# Ranked variants of a minibinder against Listeria hemin/hemoglobin-binding protein 1

A loop tryptophan, accompanied by tyrosines and aspartates, marked the site studied on hemin/hemoglobin-binding protein 1 of Listeria monocytogenes serovar 1/2a. No binding was measured, and every structure and outcome described here was computed.

Target sequence: ALKDGTYSVDYTVIQGDSDSASMANDYFDKPATVTVNGGKSTVSLQVNHSKWITGLWVEGNAVSVTSKNASSDTRKVSFPVSTLSNPVNAKIKVDIDDDDLNYHHEYQIKLRFDEGSAKALAGAVKSSDNNTTTPATKSDSSNKVTNPKSSDSSQMFLYGIIFVATGAGLILLKRRAIFK

Starting 94-residue minibinder: SEADFKAIVSAIKNDPEQFKKLLKYLKKNSVKFIEQVKEAIKGKPSDEVSARFKKIIATFERLAKEEGLEDNKHAKAFKKELEQYKMKMIELEQ

Here is the predicted structure of the unmutated complex.
Amino acid sequence: ALKDGTYSVDYTVIQGDSDSASMANDYFDKPATVTVNGGKSTVSLQVNHSKWITGLWVEGNAVSVTSKNASSDTRKVSFPVSTLSNPVNAKIKVDIDDDDLNYHHEYQIKLRFDEGSAKALAGAVKSSDNNTTTPATKSDSSNKVTNPKSSDSSQMFLYGIIFVATGAGLILLKRRAIFK
Amino acid sequence: SEADFKAIVSAIKNDPEQFKKLLKYLKKNSVKFIEQVKEAIKGKPSDEVSARFKKIIATFERLAKEEGLEDNKHAKAFKKELEQYKMKMIELEQ
Repeated sequence: ALKDGTYSVDYTVIQGDSDSASMANDYFDKPATVTVNGGKSTVSLQVNHSKWITGLWVEGNAVSVTSKNASSDTRKVSFPVSTLSNPVNAKIKVDIDDDDLNYHHEYQIKLRFDEGSAKALAGAVKSSDNNTTTPATKSDSSNKVTNPKSSDSSQMFLYGIIFVATGAGLILLKRRAIFK
Repeated sequence: SEADFKAIVSAIKNDPEQFKKLLKYLKKNSVKFIEQVKEAIKGKPSDEVSARFKKIIATFERLAKEEGLEDNKHAKAFKKELEQYKMKMIELEQ
């Protein structure tokens, strides 16, 4: 268990019913800040796409919103956790009302903290390690590398990606002279 | 693929009626395409699927910018559709 202090801790959002990463993981910025005080852990983290991700509950409790930034479409939240060594149950709400869409869903997820990644932050009030050995978190910038989905990818996966991207890409490929 | 997005950008720029037809197919065929997406991503790691969506969105943004369409309402709407569909993929995990 971490001693009292403030830490940068990496984490992954995983699916509610498995240990596999969730698509939701992208909407939670890394790392989290974890403050341990009297053996109690409090997590602070940033959610992006805040206009569409409208709610978060951790271990059944709505998180505290500590700041919002409308220009970057983010918000910072804070919540207690009972443990950092096992996945923590959570729920998100997604509301998308833009353009005639009326999409309102809640999703079960878990937060899996990497306790071994904990790195004490400089300037903590308590004695803490100030060693900054954690590799820099890579940005999610796209790599311009050609898609490596080699021969084992089904044509269905390709059409699914095009469908998700535009919904019309498959039909366009069959009906238009775009290839002409 | 990038060629597919070049075609979409061209339609936005030169043939908005074709672009509107593309969007109409989305709504009309959405159930069928959702089932195809479910099969296509079955067994794939979510971070791989997510990375591919991010690349798709970035490629469209780059191509739209190259054609001067950053402020075009159809290009903005298409980008928003891409972002919304990526987020909706969480549903397939439930």

In each round, a set of binder mutations was applied to the running best and compared with it. Mutations were carried forward only where stated.

## Round 1: Phe33Tyr + Tyr85Val + Ile90Lys

Binder Phe33, in helix 2, touched target Phe163 and Ile171. In helix 4, Tyr85 met target Val164, and Ile90 lay among target Met23, Ala24, Tyr27 and Tyr107. The prediction was a large setback. No reliable pose emerged. Placing a charge in the largely nonpolar surroundings of position 90 was a plausible cause, although the other mutations could have contributed.

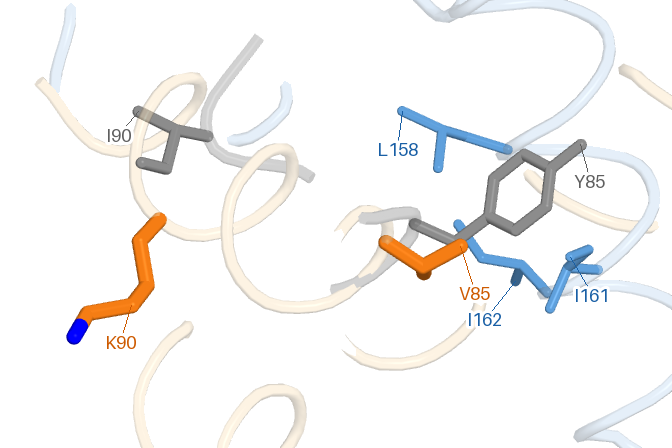
Tyr85Val and Ile90Lys with target Leu158, Ile161 and Ile162, the old binder overlaid on the new pose (old side chains gray, new orange, target blue). The close-ups each come from a single predicted structure, whose polar contacts are dashed; only those that persist from model to model count as bonds in the text.

## Round 2: Ser46Ala + Phe78Met + Lys86His

Binder Ser46, in helix 3, hydrogen-bonded to target Gln15 and Ala21. In helix 4, Phe78 touched target Thr166, while Lys86 formed a salt bridge with target Asp26 and a hydrogen bond to Tyr27. The mutations lowered predicted affinity. Ala46 lost both bonds, Met78 met target Phe163, and His86 hydrogen-bonded to both of lysine's partners without the salt bridge. Weaker polar anchoring may have been responsible.

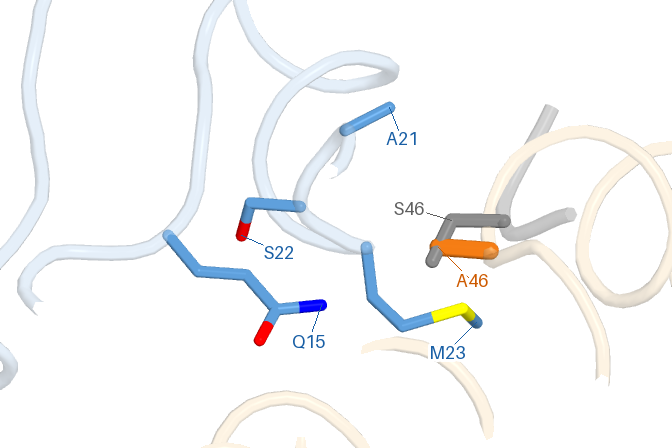
Ser46Ala with target Gln15, Ala21, Ser22 and Met23.

## Round 3: Leu26Asn + Ile34Trp

In binder helix 2, Leu26 grazed target Thr166, and Ile34 had no regular partner. The modelled complex was about as tight as with the running best. Asn26 hydrogen-bonded to the backbone of target Ala165, while Trp34 stayed unengaged. Polar contacts lost elsewhere may have offset the new bond.

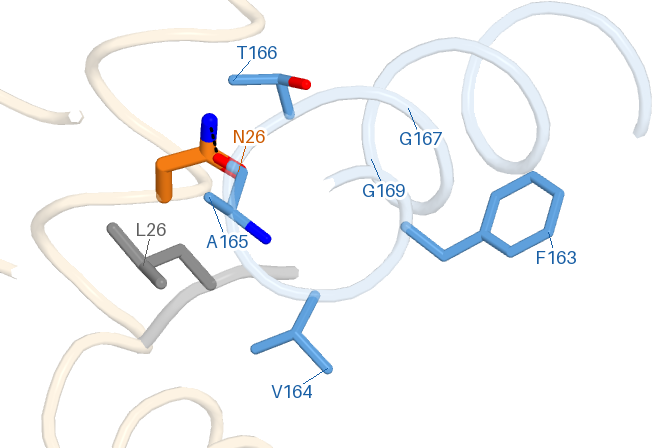
Leu26Asn with target Val164, Ala165 and Thr166.

## Round 4: Phe33Ile + Glu91Ser + Glu93Asp

Binder Phe33 rested on target Phe163 and Ile171. Near the C-terminus, Glu91 hydrogen-bonded to target Tyr103, and Glu93 to target Ser22 and Met23. Applied together, the mutations favored predicted binding, and the variant became the running best. Ile33 met target Ala165, Ser91 lost the hydrogen bond but still touched target Tyr107, and Asp93 kept both bonds. Smaller side chains may have eased the accompanying shift in pose, though none could be credited alone.

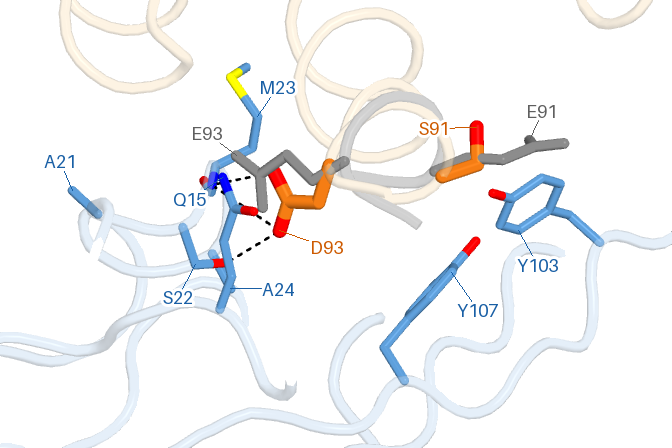
Glu93Asp and Glu91Ser with target Ser22, Met23, Tyr103 and Tyr107.

## Round 5: Gln36Met + Ser50Glu + Lys88Phe

Binder Gln36 had no lasting contact, Ser50 in helix 3 hydrogen-bonded to target Asp26, and Lys88 lay against target Ile96 and Tyr103. The computed result was a severe setback. Met36 reached target Tyr159 and Ile162, and Phe88 added target Leu101, but Glu50 brought a negative charge beside target Asp26. Exchanging a hydrogen bond for repulsion probably outweighed the added packing.

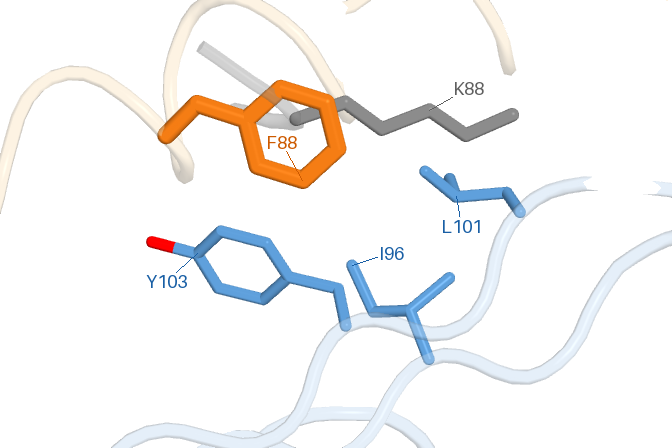
Lys88Phe with target Ile96, Leu101 and Tyr103.

## Round 6: Gln18Lys + Gln84Met + Ile90Met

Binder Gln18 touched target Leu173, Gln84 met target Trp52 and Ile96, and Ile90 occupied the patch around target Tyr27. The mutations left predicted affinity essentially unchanged. Lys18 kept the same partner, Met84 added target Asp100, and Met90 extended to target Ile92 and Val94. The patch apparently tolerated a flexible nonpolar chain.

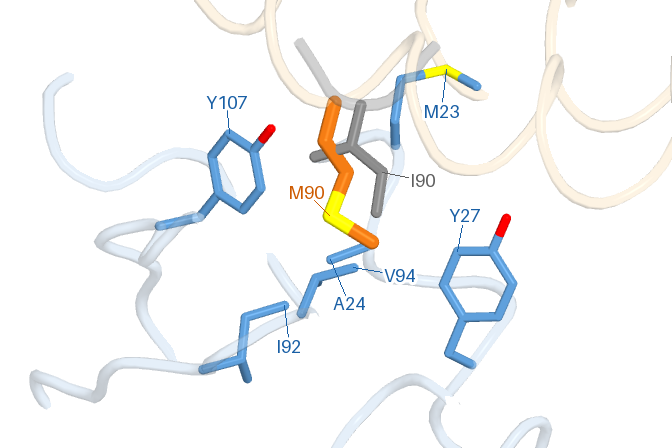
Ile90Met with target Tyr27, Ile92, Val94 and Tyr107.

## Round 7: Gln18Val + Glu83Asn

Binder Gln18, in helix 2, lay against target Leu173, and Glu83, in helix 4, against target Trp52. The predicted complex was neither clearly tighter nor looser. Val18 added target Lys174 and Ala177, while Asn83 retained the tryptophan contact, which therefore seemed not to require a charge.

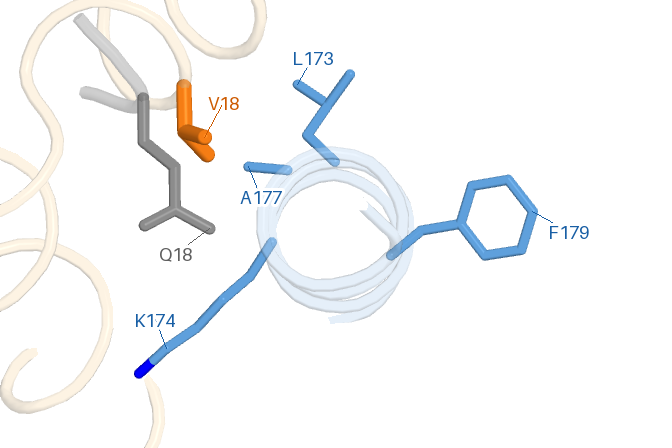
Gln18Val with target Leu173, Lys174 and Ala177.

## Round 8: Asp4Ala + Asp47Ala

Binder Asp4, in helix 1, touched target Phe163, and Asp47, in helix 3, touched target Ala21. Introduced into the running best, the pair favored modelled binding and was carried forward. The pose moved, and neither alanine held a contact, so the contacts did not explain the gain. Removing negative charge from a binder facing an aspartate-rich site may have helped.

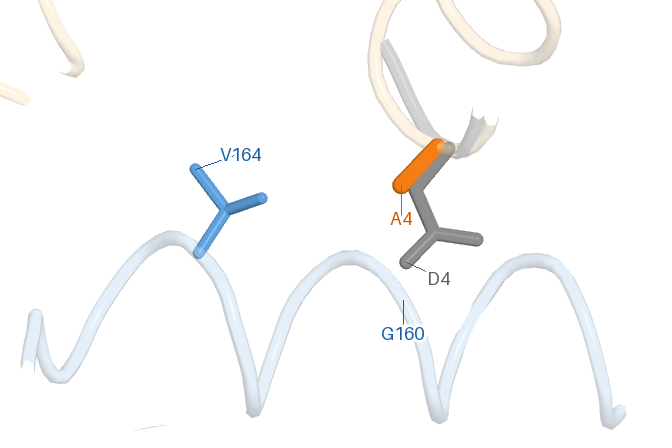
Asp4Ala with target Gly160 and Val164, the old binder overlaid on the new pose.

## Round 9: Ser46Ala + Arg52Leu

In binder helix 3, Ser46 hydrogen-bonded to the backbone of target Ala21, while Arg52 lacked a stable partner. The predicted change was neutral. Ala46 gave up the bond, and Leu52 settled against target Ser154 and Phe157. Either the new packing compensated, or the serine mattered little and the loss in round 2 arose elsewhere.

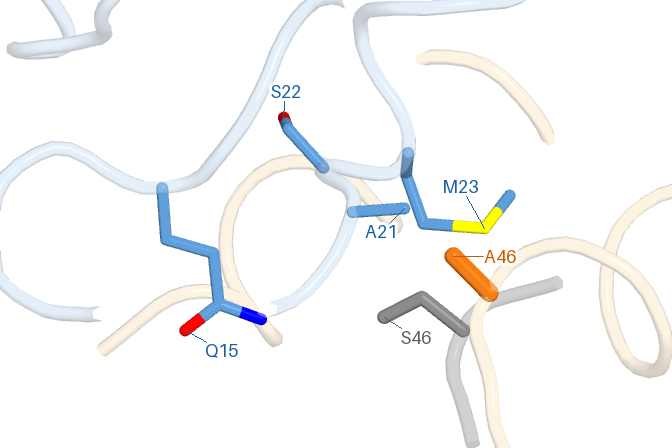
Ser46Ala with target Gln15, Ala21, Ser22 and Met23.

## Round 10: Leu26Tyr + Glu67Ser + Gln94Thr

Binder Leu26 and Glu67 made no persistent contact, while the backbone of terminal Gln94 hydrogen-bonded to target Gln15. These mutations reduced computed affinity. Tyr26 bonded to the target backbone from Thr166 to Ala168, but Thr94 only brushed target Asp17. The lost terminal bond or the altered pose may have cost more than the tyrosine supplied.

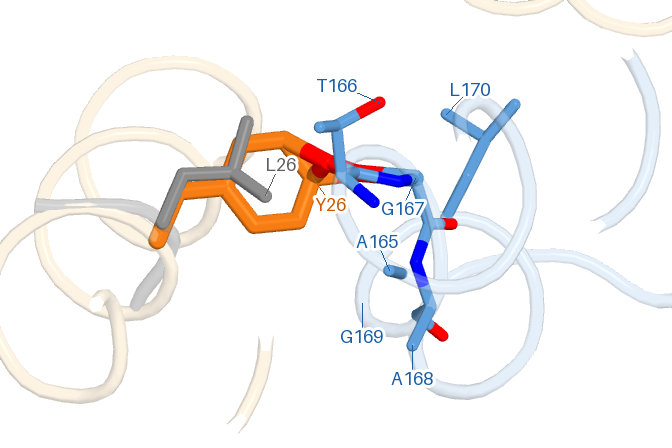
Leu26Tyr with target Thr166, Gly167 and Ala168, the old binder overlaid on the new pose.

## Round 11: Val37Ile + Arg52Met + Lys80Ile

Binder Val37 and Arg52 were unengaged, and Lys80, in helix 4, leaned on target Trp52. The complex was predicted to be slightly tighter, and the variant became the running best. Ile37 reached target Ile161, Met52 met target Ser154 and Leu158, and Ile80 stayed on the tryptophan. Added nonpolar packing was a possible reason, although similar packing at position 52 had brought no net gain in round 9.

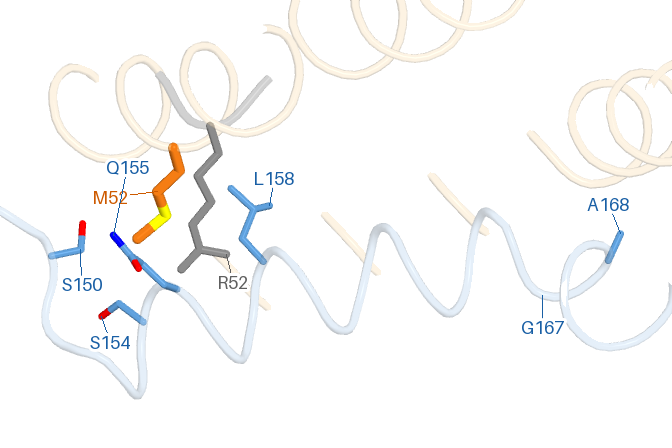
Arg52Met with target Ser154, Gln155 and Leu158.

## Round 12: Ile41Leu + Lys88Met + Leu92Tyr

Binder Ile41 skimmed target Leu158, and Leu92 had no regular partner. Lys88, in helix 4, formed a salt bridge with target Asp99 and touched Tyr103. Applied to the running best, the mutations slightly favored predicted binding and were retained. Met88 lay against target Leu101 and Tyr103, Leu41 was unengaged, and Tyr92 grazed target Met23. Nonpolar packing, together with a salt bridge regained between binder Lys27 and target Asp98, may have repaid the lost ion pair.

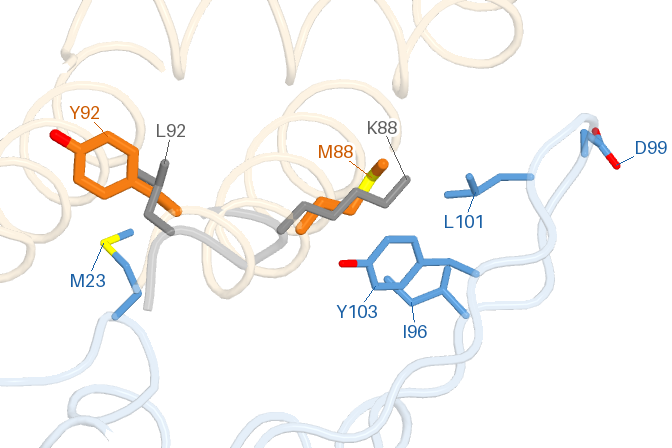
Lys88Met and Leu92Tyr with target Met23, Asp99, Leu101 and Tyr103.

## Round 13: Tyr25Val + Ala40Met

Neither Tyr25 nor Ala40, both in binder helix 2, consistently touched the target. The computed outcome was neutral. Val25 remained unengaged and Met40 reached target Ile161, a gain perhaps cancelled when binder Lys54 lost its salt bridge with target Asp26.

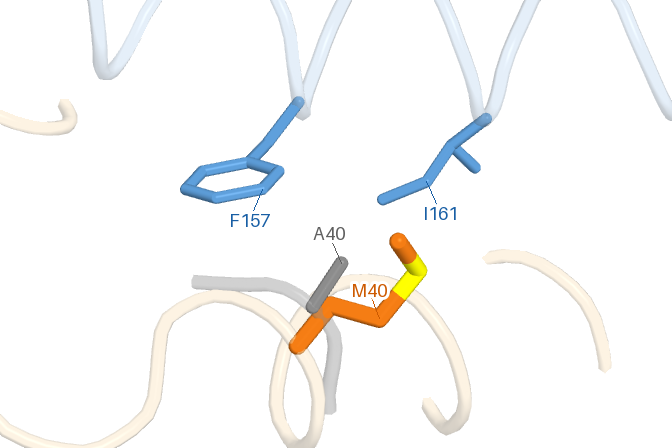
Ala40Met with target Phe157 and Ile161.

## Round 14: Ala4Trp + Lys27Asn + Gln84Trp

Binder Ala4 had no partner, Lys27 paired with target Asp98, and Gln84 hydrogen-bonded to that aspartate while touching target Trp52 and Ile96. The mutations kept expected affinity about level. Trp4 met target Ile162, Thr166 and Leu170, and Trp84 added target Leu101, while Asn27 merely brushed target Asp100. The larger rings may have only compensated for the polar bonds lost to target Asp98.

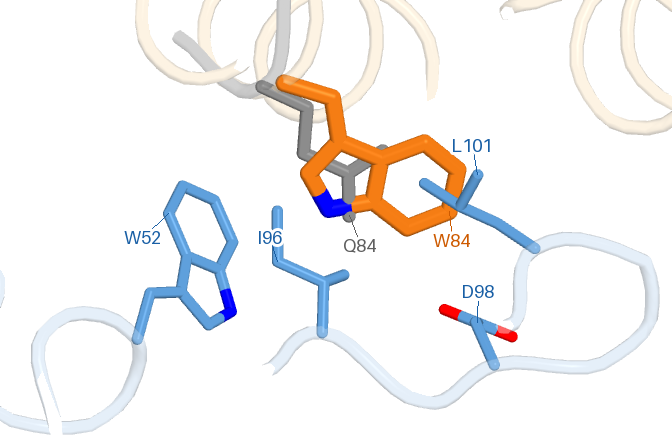
Gln84Trp with target Trp52, Ile96, Asp98 and Leu101.

## Round 15: Ile8Ser + Lys21Ile + Leu41Ile

Binder Ile8, in helix 1, and Lys21 and Leu41, in helix 2, all lacked lasting contacts. The modelled complex was about as tight as before. Ser8 grazed target Thr166, Ile21 met target Leu173, and Ile41 met target Phe157. Contacts with this C-terminal stretch of the target varied between poses, which suggested that it offered little dependable grip.

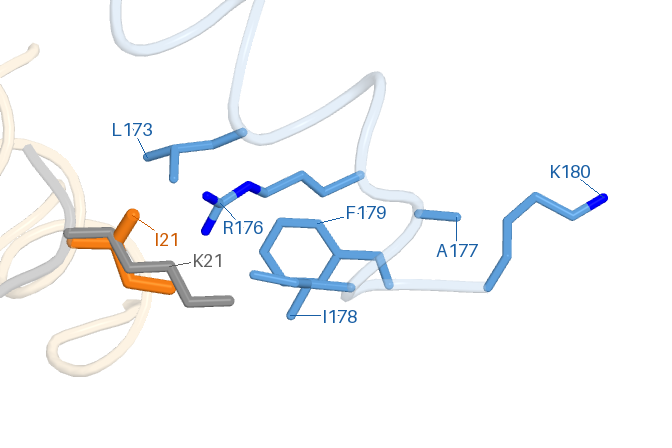
Lys21Ile with target Leu173, Arg176 and Phe179.

## The overall best and the preferences of the site

The variant from round 12 ranked best overall, with predicted binding far better than that of the start. It carried Asp4Ala + Phe33Ile + Val37Ile + Ile41Leu + Asp47Ala + Arg52Met + Lys80Ile + Lys88Met + Glu91Ser + Leu92Tyr + Glu93Asp.

Final sequence: SEAAFKAIVSAIKNDPEQFKKLLKYLKKNSVKIIEQIKEALKGKPSAEVSAMFKKIIATFERLAKEEGLEDNKHAKAFKIELEQYKMMMISYDQ

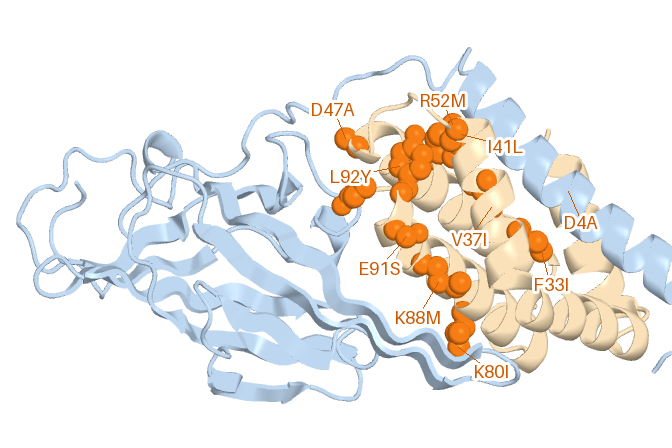
The whole final complex, with the target pale blue, the binder pale orange, and side chains differing from the start as orange spheres.

The predictions favored a largely nonpolar face on binder helix 4. In the confidently modelled final interface, Met87, which was never varied, sat among target Tyr27, His49, Trp52, Ile53, Val94 and Ile96. Binder Ile80, Glu83 and Gln84 flanked the tryptophan, Met88 covered target Leu101 and Tyr103, and position 90 accepted isoleucine or methionine.

Around this face, the favored design placed short polar side chains at binder positions 46, 50, 91 and 93. Lysines answered the target's aspartates: binder Lys54 and Lys86 paired with target Asp26, binder Lys27 with target Asp98, and binder Lys24 with target Asp100.

The predictions disfavored combinations that put lysine at position 90, glutamate at 50 or histidine at 86, and they did not reliably reward extra contacts with the target's C-terminal stretch. Because mutations always arrived in groups, each of these positional preferences remained an inference.